# Mutations in a nanobody against a GIL1/IRKI C-terminal domain-containing protein

The target is a GIL1/IRKI C-terminal domain-containing protein from commelinids.

Target sequence: MLSAGVFDSVLRDALRVAHRFARALAEVLRSAGWDLAAAAAAAYPGVSYSKPGHCRYALLSRVCLAMFDGFDSYQFGSTADTDMLEGIDLAIRRNESLRRFIEHSDADPMELMNSSPDCEFALFCDRKYKQLIHPGIESSLFENSECGILPVMGAAGPLYELFVAMASSIWTLHRLAWAYDPAVGIFQVGRGTEYSSVYMENIVPRKGFSVSKELGKPVRPKVGFTVVPGFRLGGTVIQCRVYLDCGTKEEGIIGSL

Starting nanobody, numbered sequentially: ELQLVESGGGLVQAGGSLTVSCAASGFLLFFRPSGWSRQAPGKERELVAGIRASGKTRYADTVKGRFTISRDNAKNTLYLQMNSLKPEDTAMYYCARSDSPSLLLRKFQYWGQGTQVTVSG

Backbone model:
């Protein structure tokens, strides 16, 4: 019943919402006068972008990094869960996780937040909202303005509703991941990793022209950064999606999240 | 690619029955709301029936007790069984699916091309 195809389908749905959020966030930041290209350069120094609009992938990458942080733990990185999980039968945990997946898939996330502001999902949203805009990311994306991003998102604004929808989709995906035996693994690759179609896929569609044969030499592409993490389901890999660094031949390995 | 393809429409006499179906590809129906809407000539589109991930259903008052929505998760197919059909049920019937847990018509993002149901006489 739980196949790799089921997980992939739910993942694709969650990523569509994350893409919508990232696009909406980029538009709001541009309207507020933010230089998104400069912010992308600060987030991933030294990455060469083949088109100016590709800086949007750096923004999506930072959004995914925040939202998926802690995905490899049963309680999605909550420190309160370690004491309560000791001694619980893993089969019981998997069955409970599947039941919660169905239950949350049926819930309106904004209604849930309003009616149960102390529930696990509401606390998850609070953690992820703070993590997404946290100053310690070393990016100037959210600290160049005296107002920051908090007032722009506002609790009643359309952007905040998209954030909650994205959070709900990823929360729901996490419940599904822990219903698998073994639980679904998450991974990403660091800057400078040589491209391999086994583990990764280019985020840029092949709609641009193959430029050039300036010297006729093949240039082996290397990862600039991971945009969307990959997943392991037993022997099956769902590729991560990466932005490739054009023309960069020697780069240090960046191992931080 | 994401597709919803309706079939099974046609002409039926008043009091008769008809089943329409909707095959989905590119996404799974079982974990998000899906449903049927209809649009008669000169009228606004209205939600006829919806089904949630849990299997909970909702019906327009005008079809309650006569129409039944169902979903076959293995075939990734949505059905609408229509009984005791009336001439007022004549409309183009559309399959729809949402990316949110809402059955509000404005929240459905994916639509089929529709199948015509005509109830005579």
């Amino acid at each position: 019943m739980l196949s790799a195809g089921v997980f992939d389908s739910v993942l694709r749905d969650a990523l569509r919402v994350a893409h919508r959020f990232a696009r909406a966030l980029a538009e709001v930041l541009r309207s507020a006068g933010w230089d998104l290209a400069a912010a992308a350069a600060a987030a991933y120094p030294g990455v060469s972008y083949s088109k100016p609009g590709h800086c949007r992938y750096a923004l999506l990458s930072r959004v995914c990094l925040a939202m998926f942080d802690g995905f490899d733990s049963y309680q999605f990185g909550s420190t309160a869960d370690t004491d309560m999980l000791e001694g619980i039968d893993l089969a019981i945990r998997r069955n409970e996780s599947l039941r919660r997946f169905i239950e949350h898939s049926d819930a309106d996330p904004m209604e849930l937040m309003n009616s149960s502001p102390d529930c696990e999902f509401a606390l998850f949203c609070d953690r992820k909202y703070k993590q997404l805009i946290h100053p310690g990311i070393e990016s100037s994306l959210f600290e160049n303005s005296e107002c920051g991003i908090l007032p722009v998102m506002g609790a009643a604004g359309p952007l905040y509703e998209l954030f909650v929808a994205m959070a709900s989709s990823i929360w729901t995906l996490h419940r599904l991941a822990w219903a698998y035996d073994p639980a679904v693994g998450i991974f990403q690759v660091g800057r400078g990793t040589e491209y391999s179609s086994v583990y990764m896929e280019n985020i840029v569609p092949r709609k641009g022209f193959s430029v050039s044969k300036e010297l006729g030499k093949p240039v082996r592409p290397k990862v600039g950064f991971t945009v969307v993490p990959g997943f392991r389901l037993g022997g099956t890999v769902i590729q991560c999606r990466v932005y490739l660094d054009c023309g960069t031949k020697e780069e240090g390995i960046i191992g931080s999240l | 690619e994401l597709q919803l393809v309706e079939s099974g429409g046609g002409l039926v006499q008043a009091g008769g029955s008809l089943t329409v179906s909707c095959a989905a590809s590119g996404f799974l129906l079982f974990f998000r709301p899906s449903g049927w809407s209809r649009q008669a000539p000169g009228k606004e589109r209205e939600l006829v029936a919806g089904i949630r991930a849990s299997g909970k259903t909702r019906y327009a008052d005008t079809v309650k007790g006569r129409f039944t929505i169902s979903r076959d998760n293995a075939k990734n197919t949505l059905y609408l069984q229509m009984n005791s059909l009336k001439p007022e049920d004549t409309a183009m019937y559309y399959c729809a699916r949402s990316d949110s847990p809402s059955l509000l018509l404005r929240k459905f993002q994916y639509w089929g091309q529709g199948t015509q149901v005509t109830v005579s006489g």

All structures and binding outcomes here are computed rather than measured.

## Round 1: S100T

S100T adds a methyl group to Ser100 in the binder's CDR3, whose contacts are unknown because the starting design cannot be placed reliably on the target. Its predicted effect is to strengthen binding, and it is carried forward. Thr100 makes no consistent target contact, so the contacts do not explain the gain.

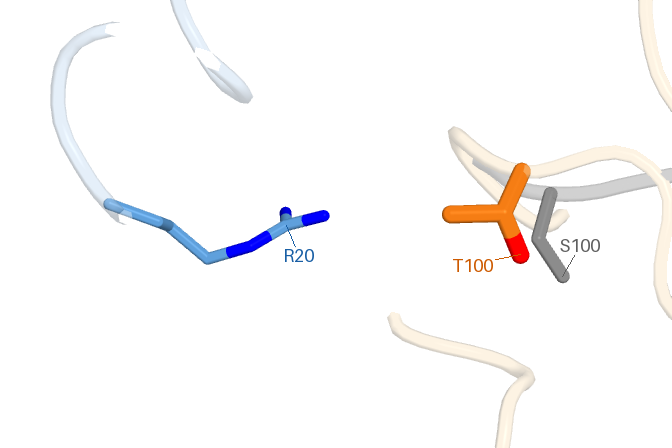
S100T near target Arg20, with the old side chain gray, the new one orange and target residues blue. These views use one predicted model apiece and draw its polar contacts as dashes; some don't hold up in repeat predictions, and the text doesn't count them.

## Round 2: L28I

L28I alters a CDR1 leucine that rests against target Val6 and Ser9 and hydrogen-bonds to Ser9 through the backbone. Once it is in the sequence, affinity is expected to be lower, so Leu28 stays. The variant has no dependable pose. Since the two side chains are isomers, shape may matter here.

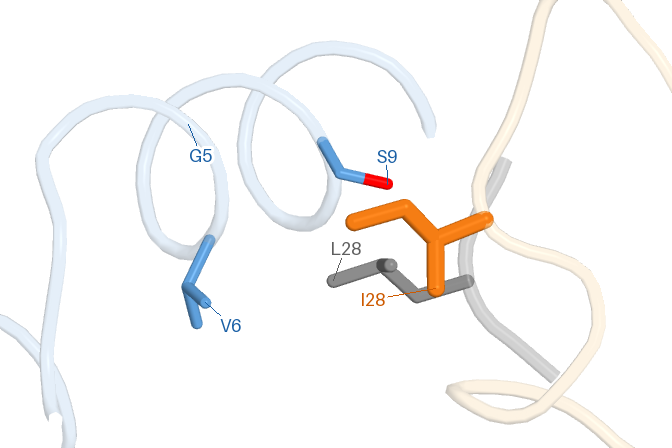
L28I beside target Gly5, Val6 and Ser9.

## Round 3: D99K

D99K reverses the charge of CDR3's Asp99, which forms a salt bridge with target Arg20, touches Val17 and lies near the like-charged Asp13. According to the prediction, it makes the binder far worse at holding the target, and it is dropped. No reliable complex emerges. Lysine probably turns attraction to Arg20 into repulsion, outweighing any benefit near Asp13.

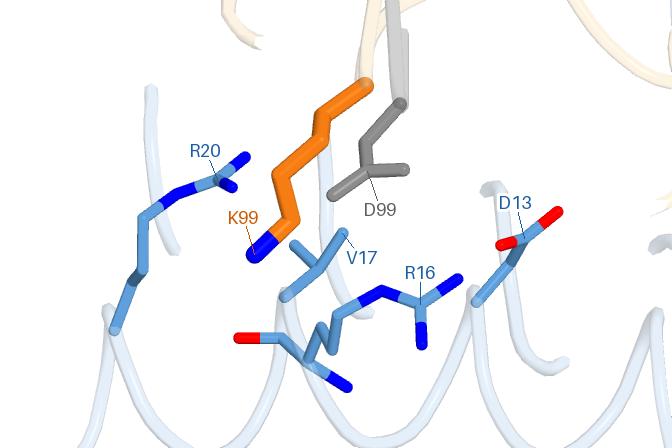
D99K laid onto the earlier pose, with target Asp13, Arg16, Val17 and Arg20.

## Round 4: L28N

L28N puts a polar amide in place of the leucine lying against target Val6 and Ser9. The modelled result is a large regression from the running best, which stands. The variant's placement is uncertain, but asparagine may give up leucine's packing without making a useful interaction in return.

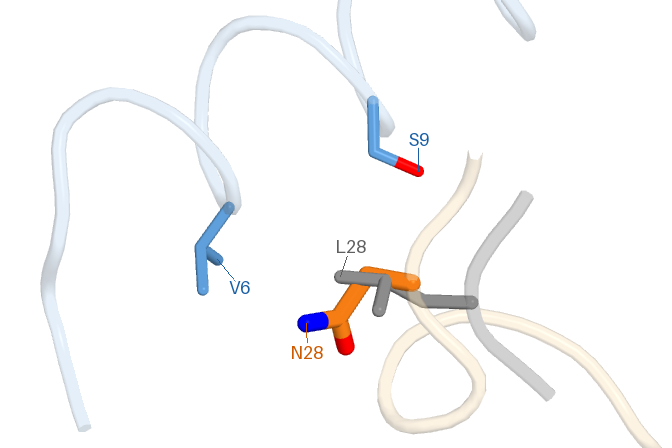
L28N beside target Val6 and Ser9.

## Round 5: F27I

F27I removes a CDR1 aromatic ring that only grazes target Ser9, Asp13 and Arg16. Once it is introduced, the predicted interaction weakens, and Phe27 is retained. The variant settles into no clear pose. Such faint contacts explain little, though the ring may support the loop's shape.

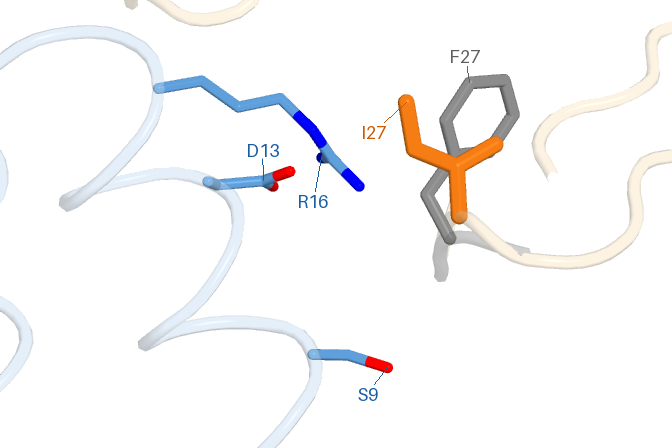
F27I near target Ser9, Asp13 and Arg16.

## Round 6: Q109G

Q109G removes the side chain of Gln109 in CDR3, which brushes target Arg20. Its computed effect is to weaken binding, so it is set aside. No trustworthy contacts can be assigned. Glycine's flexibility may loosen CDR3, which could matter more than the marginal contact.

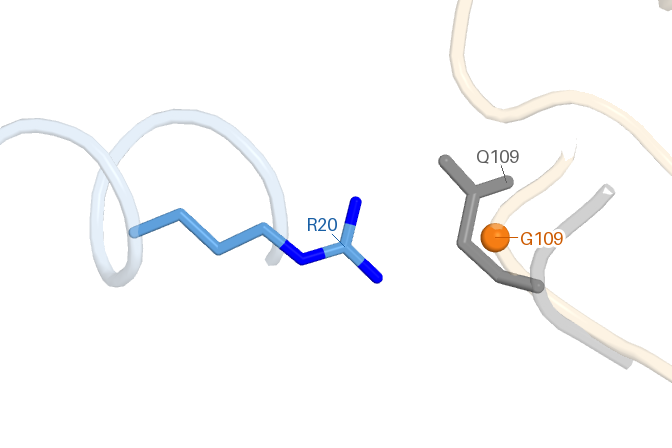
Q109G near target Arg20.

## Round 7: A53F

A53F enlarges Ala53 in CDR2, which sits against target Ser105 and makes a backbone hydrogen bond to Asp106. With it in the sequence, predicted affinity is far higher, and the variant becomes the running best.

Phe53 keeps both contacts and also reaches target Phe101 and Ile102, probably burying a hydrophobic patch that alanine is too short to cover. Elsewhere, binder Phe30, Arg32 and Asp99 gain packing against target Val6, Asp13 and Arg16, respectively. Binder Leu28 loses its Val6 contact and its hydrogen bond to Ser9.

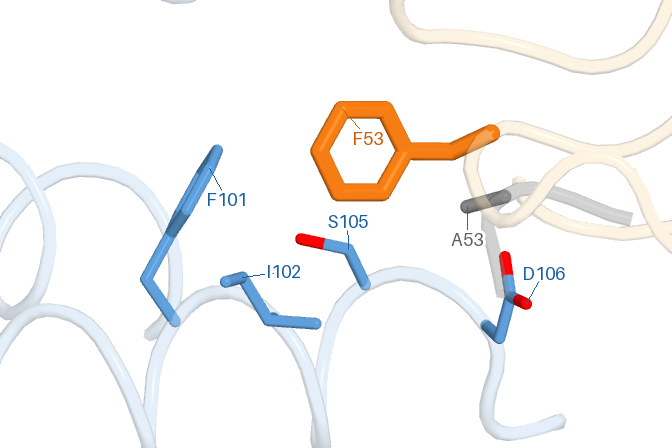
A53F with target Phe101, Ile102, Ser105 and Asp106.

## Round 8: L28S, R32E and D99E

In CDR1, L28S replaces a leucine touching target Ser9, and R32E an arginine that lies against target Asp13 and hydrogen-bonds to Ser169. D99E lengthens the aspartate now salt-bridged to target Arg16 and Arg20. According to the prediction, the trio leaves the binder much worse at holding the target, and none is kept.

The binding geometry is unresolved. Repulsion between Glu32 and target Asp13 is a plausible cause, but the three effects cannot be separated.

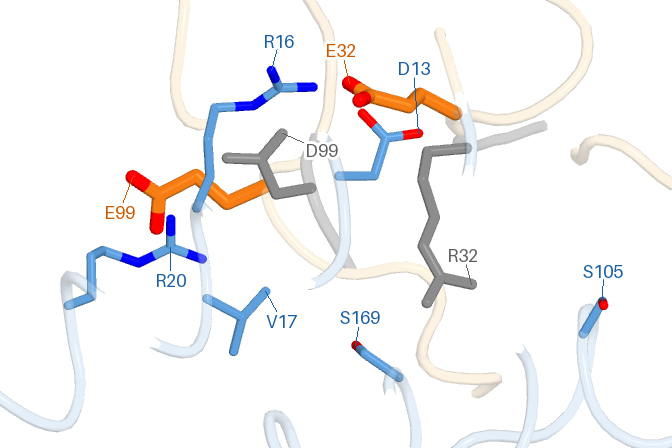
D99E and R32E laid onto the earlier pose, with target Asp13, Arg16, Arg20 and Ser169.

## Round 9: L28T, F30Q and P101H

L28T and F30Q make two CDR1 residues polar: Leu28, which touches target Ser9, and Phe30, which touches Val6. P101H replaces a CDR3 proline that skims target Ser105, Asp106, Ala107 and Pro109. The modelled result is an improvement on the running best, and all three are carried forward.

Thr28 hydrogen-bonds to Ser9, while Gln30 has no persistent partner. His101 packs against target Ser105 and Thr172 and hydrogen-bonds to Ser168. Binder Phe31 moves from target Asp13, Phe101 and Ser105 to Val6 and Ser9, and binder Thr100 now meets target Ala165. The new bonds to serines may help, although this round isolates no single mutation.

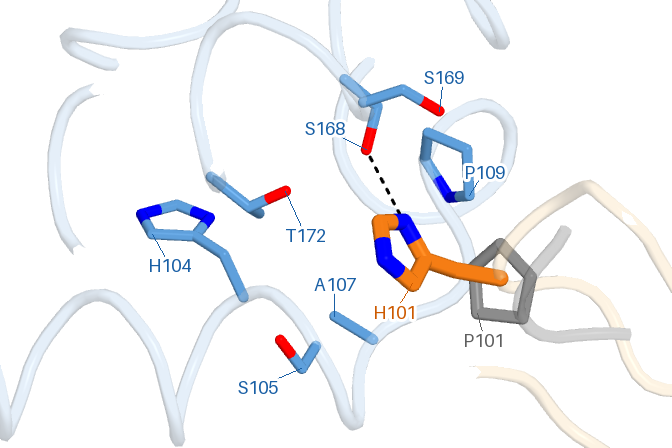
P101H with target Ser105, Pro109, Ser168 and Thr172.

## Round 10: R52P

R52P replaces a CDR2 arginine that lies against target Asp106 and hydrogen-bonds to its backbone. Once it is introduced, the computed interaction weakens, so Arg52 stays. Pro52 still touches Asp106 but cannot donate a hydrogen bond, which likely accounts for the loss.

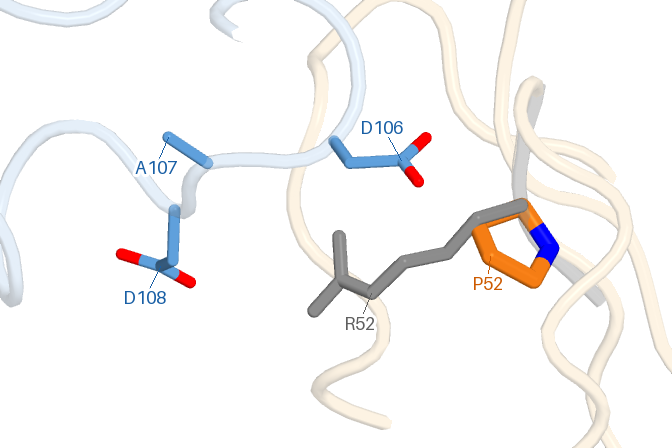
R52P beside target Asp106, Ala107 and Asp108.

## Round 11: F31L, R52H and Y110G

F31L shrinks the CDR1 residue covering target Val6, Ser9 and Val10. R52H replaces the arginine bonded to target Asp106, and Y110G removes a CDR3 ring in light contact with target Arg16. Their predicted effect is to weaken binding greatly, and all are discarded.

The variant cannot be positioned with confidence. Reduced packing, a lost hydrogen bond and a looser CDR3 could each contribute.

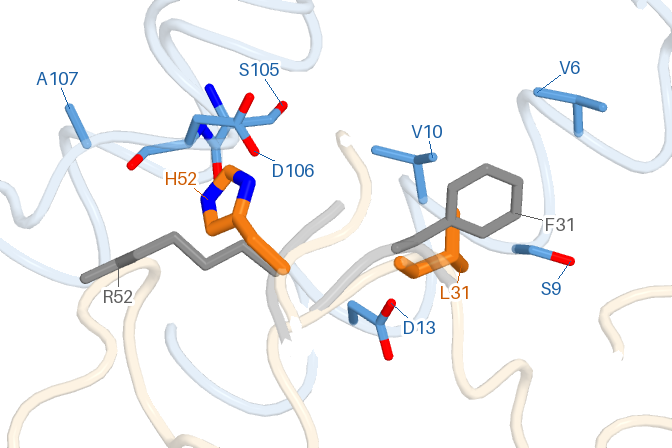
F31L and R52H laid onto the earlier pose, with target Val6, Ser9, Val10 and Asp106.

## Round 12: R52G, F53L and L104F

R52G and F53L alter two CDR2 residues bonded to target Asp106, with Phe53 also covering target Phe101, Ile102 and Ser105. L104F enlarges a CDR3 leucine that just reaches target Asp108. Once these are in the sequence, affinity is expected to be far lower, and the running best stands.

Gly52 scarcely meets Asp106. Leu53 keeps the backbone bond and Phe101 but loses Ile102 and Ser105, while Phe104 lies across target Asp106, Ala107 and Asp108. The binder shifts, and its Thr28 and Phe31 lose their contacts with target Ser9 as others form, including a hydrogen bond from binder Arg32 to that serine. The new contacts apparently fail to offset a weaker CDR2 grip, though no one mutation can be blamed.

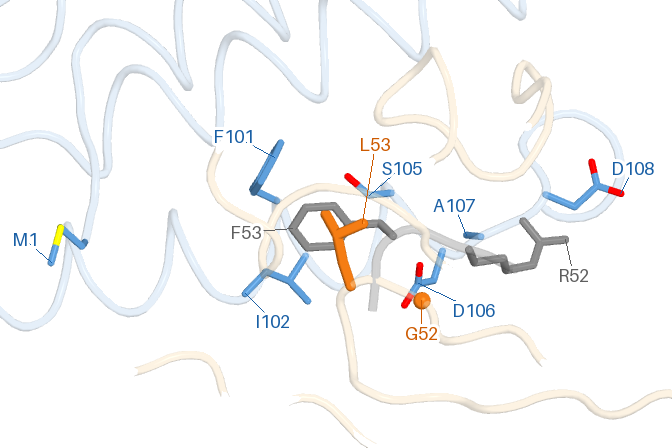
F53L and R52G with target Phe101, Ile102, Ser105 and Asp106.

## Round 13: R97K, D99H and K107R

R97K, D99H and K107R alter three CDR3 salt bridges: Arg97 to target Asp13, Asp99 to target Arg16, and Lys107 to target Glu161. Arg97 and Asp99 also lie near like charges, Arg16 and Asp13 respectively. According to the prediction, the binder becomes far worse at holding the target, so none is kept.

No convincing pose results. D99H removes a negative charge, whereas the other two preserve charge but change geometry; any of them might disrupt the pairing.

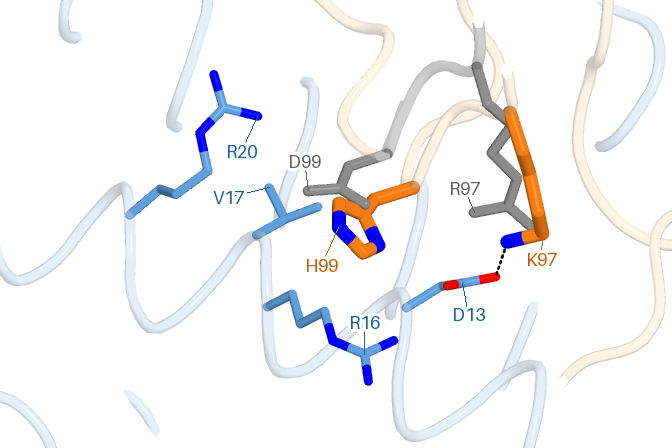
D99H and R97K with target Asp13, Arg16, Val17 and Arg20.

## Round 14: H101P

H101P restores proline where binder His101 touches target Ser105 and Thr172 and hydrogen-bonds to Ser168. The computed result is a regression from the running best, and His101 stays.

Pro101 rests on target Ala107 and Pro109 instead, and binder Arg32 loses its packing against target Asp13. This single reversal supports a contribution from histidine in round 9, probably because its ring can both pack and hydrogen-bond.

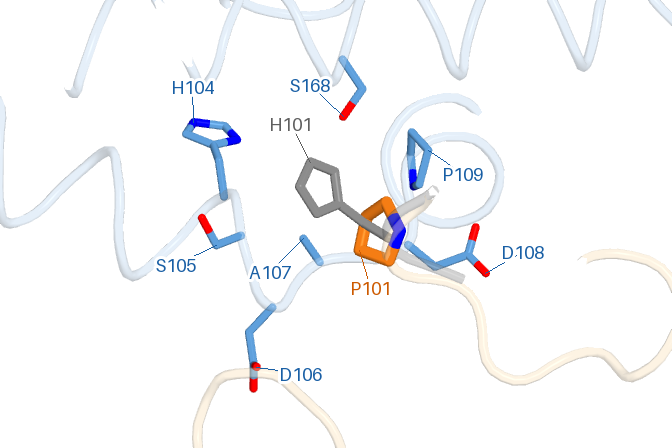
H101P with target Ser105, Ala107, Pro109 and Ser168.

## Round 15: Q30V, T100D and S102N

Q30V changes a CDR1 glutamine with no stable contact. In CDR3, T100D adds charge to the residue against target Ala165, and S102N replaces a serine hydrogen-bonded to target Asp108. Once they are introduced, the predicted interaction weakens sharply, and they are dropped.

Val30 remains unengaged and the other two keep their partners, but the binder moves: Phe53 loses target Phe101, and His101 loses target Thr172. The cost may lie in these indirect losses, perhaps prompted by placing a carboxylate against nonpolar Ala165, though no mutation is isolated.

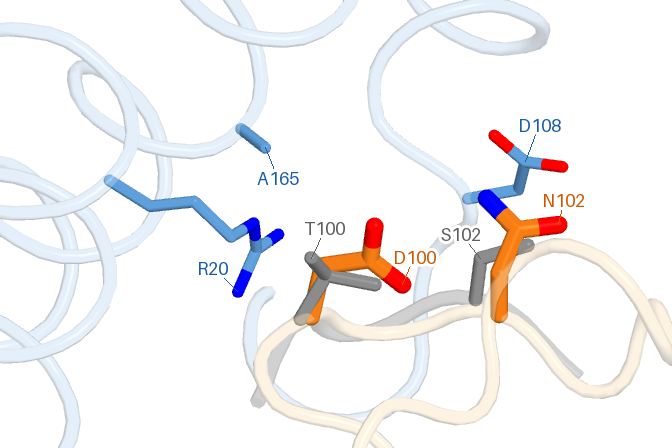
T100D and S102N with target Arg20, Asp108 and Ala165.

## The overall best and what the target favors

The best design is that of round 9, carrying L28T, F30Q, A53F, S100T and P101H. It is predicted to bind far better than the start, with a confidently modelled interface.

Final sequence: ELQLVESGGGLVQAGGSLTVSCAASGFTLQFRPSGWSRQAPGKERELVAGIRFSGKTRYADTVKGRFTISRDNAKNTLYLQMNSLKPEDTAMYYCARSDTHSLLLRKFQYWGQGTQVTVSG

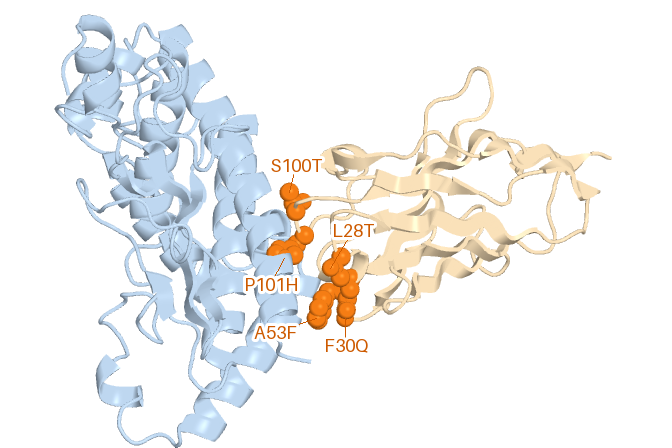
The final complex, with the target pale blue, the binder pale orange and side chains that differ from the start as orange spheres.

In CDR2, the predictions favor a large aromatic residue at position 53 to cover target Phe101 and Ile102, flanked by Arg52 and Ser54 hydrogen-bonding to target Asp106. In CDR1, the favored design places Phe31 over target Val6, Ser9 and Val10, with hydrogen bonds from Thr28 to target Ser9 and from Arg32 to target Ser169.

In CDR3, the predictions favor complementary charges: Arg97 opposite target Asp13, Asp99 opposite Arg16, and Arg106 and Lys107 opposite Glu161. Binder His101 and Ser102 add hydrogen bonds to target Ser168 and Asp108.

The predictions disfavor lysine at binder position 99, proline at 52 or 101, and isoleucine or asparagine at 28. They also caution against trimming residues such as Phe27 and Gln109 merely because their contacts look slight.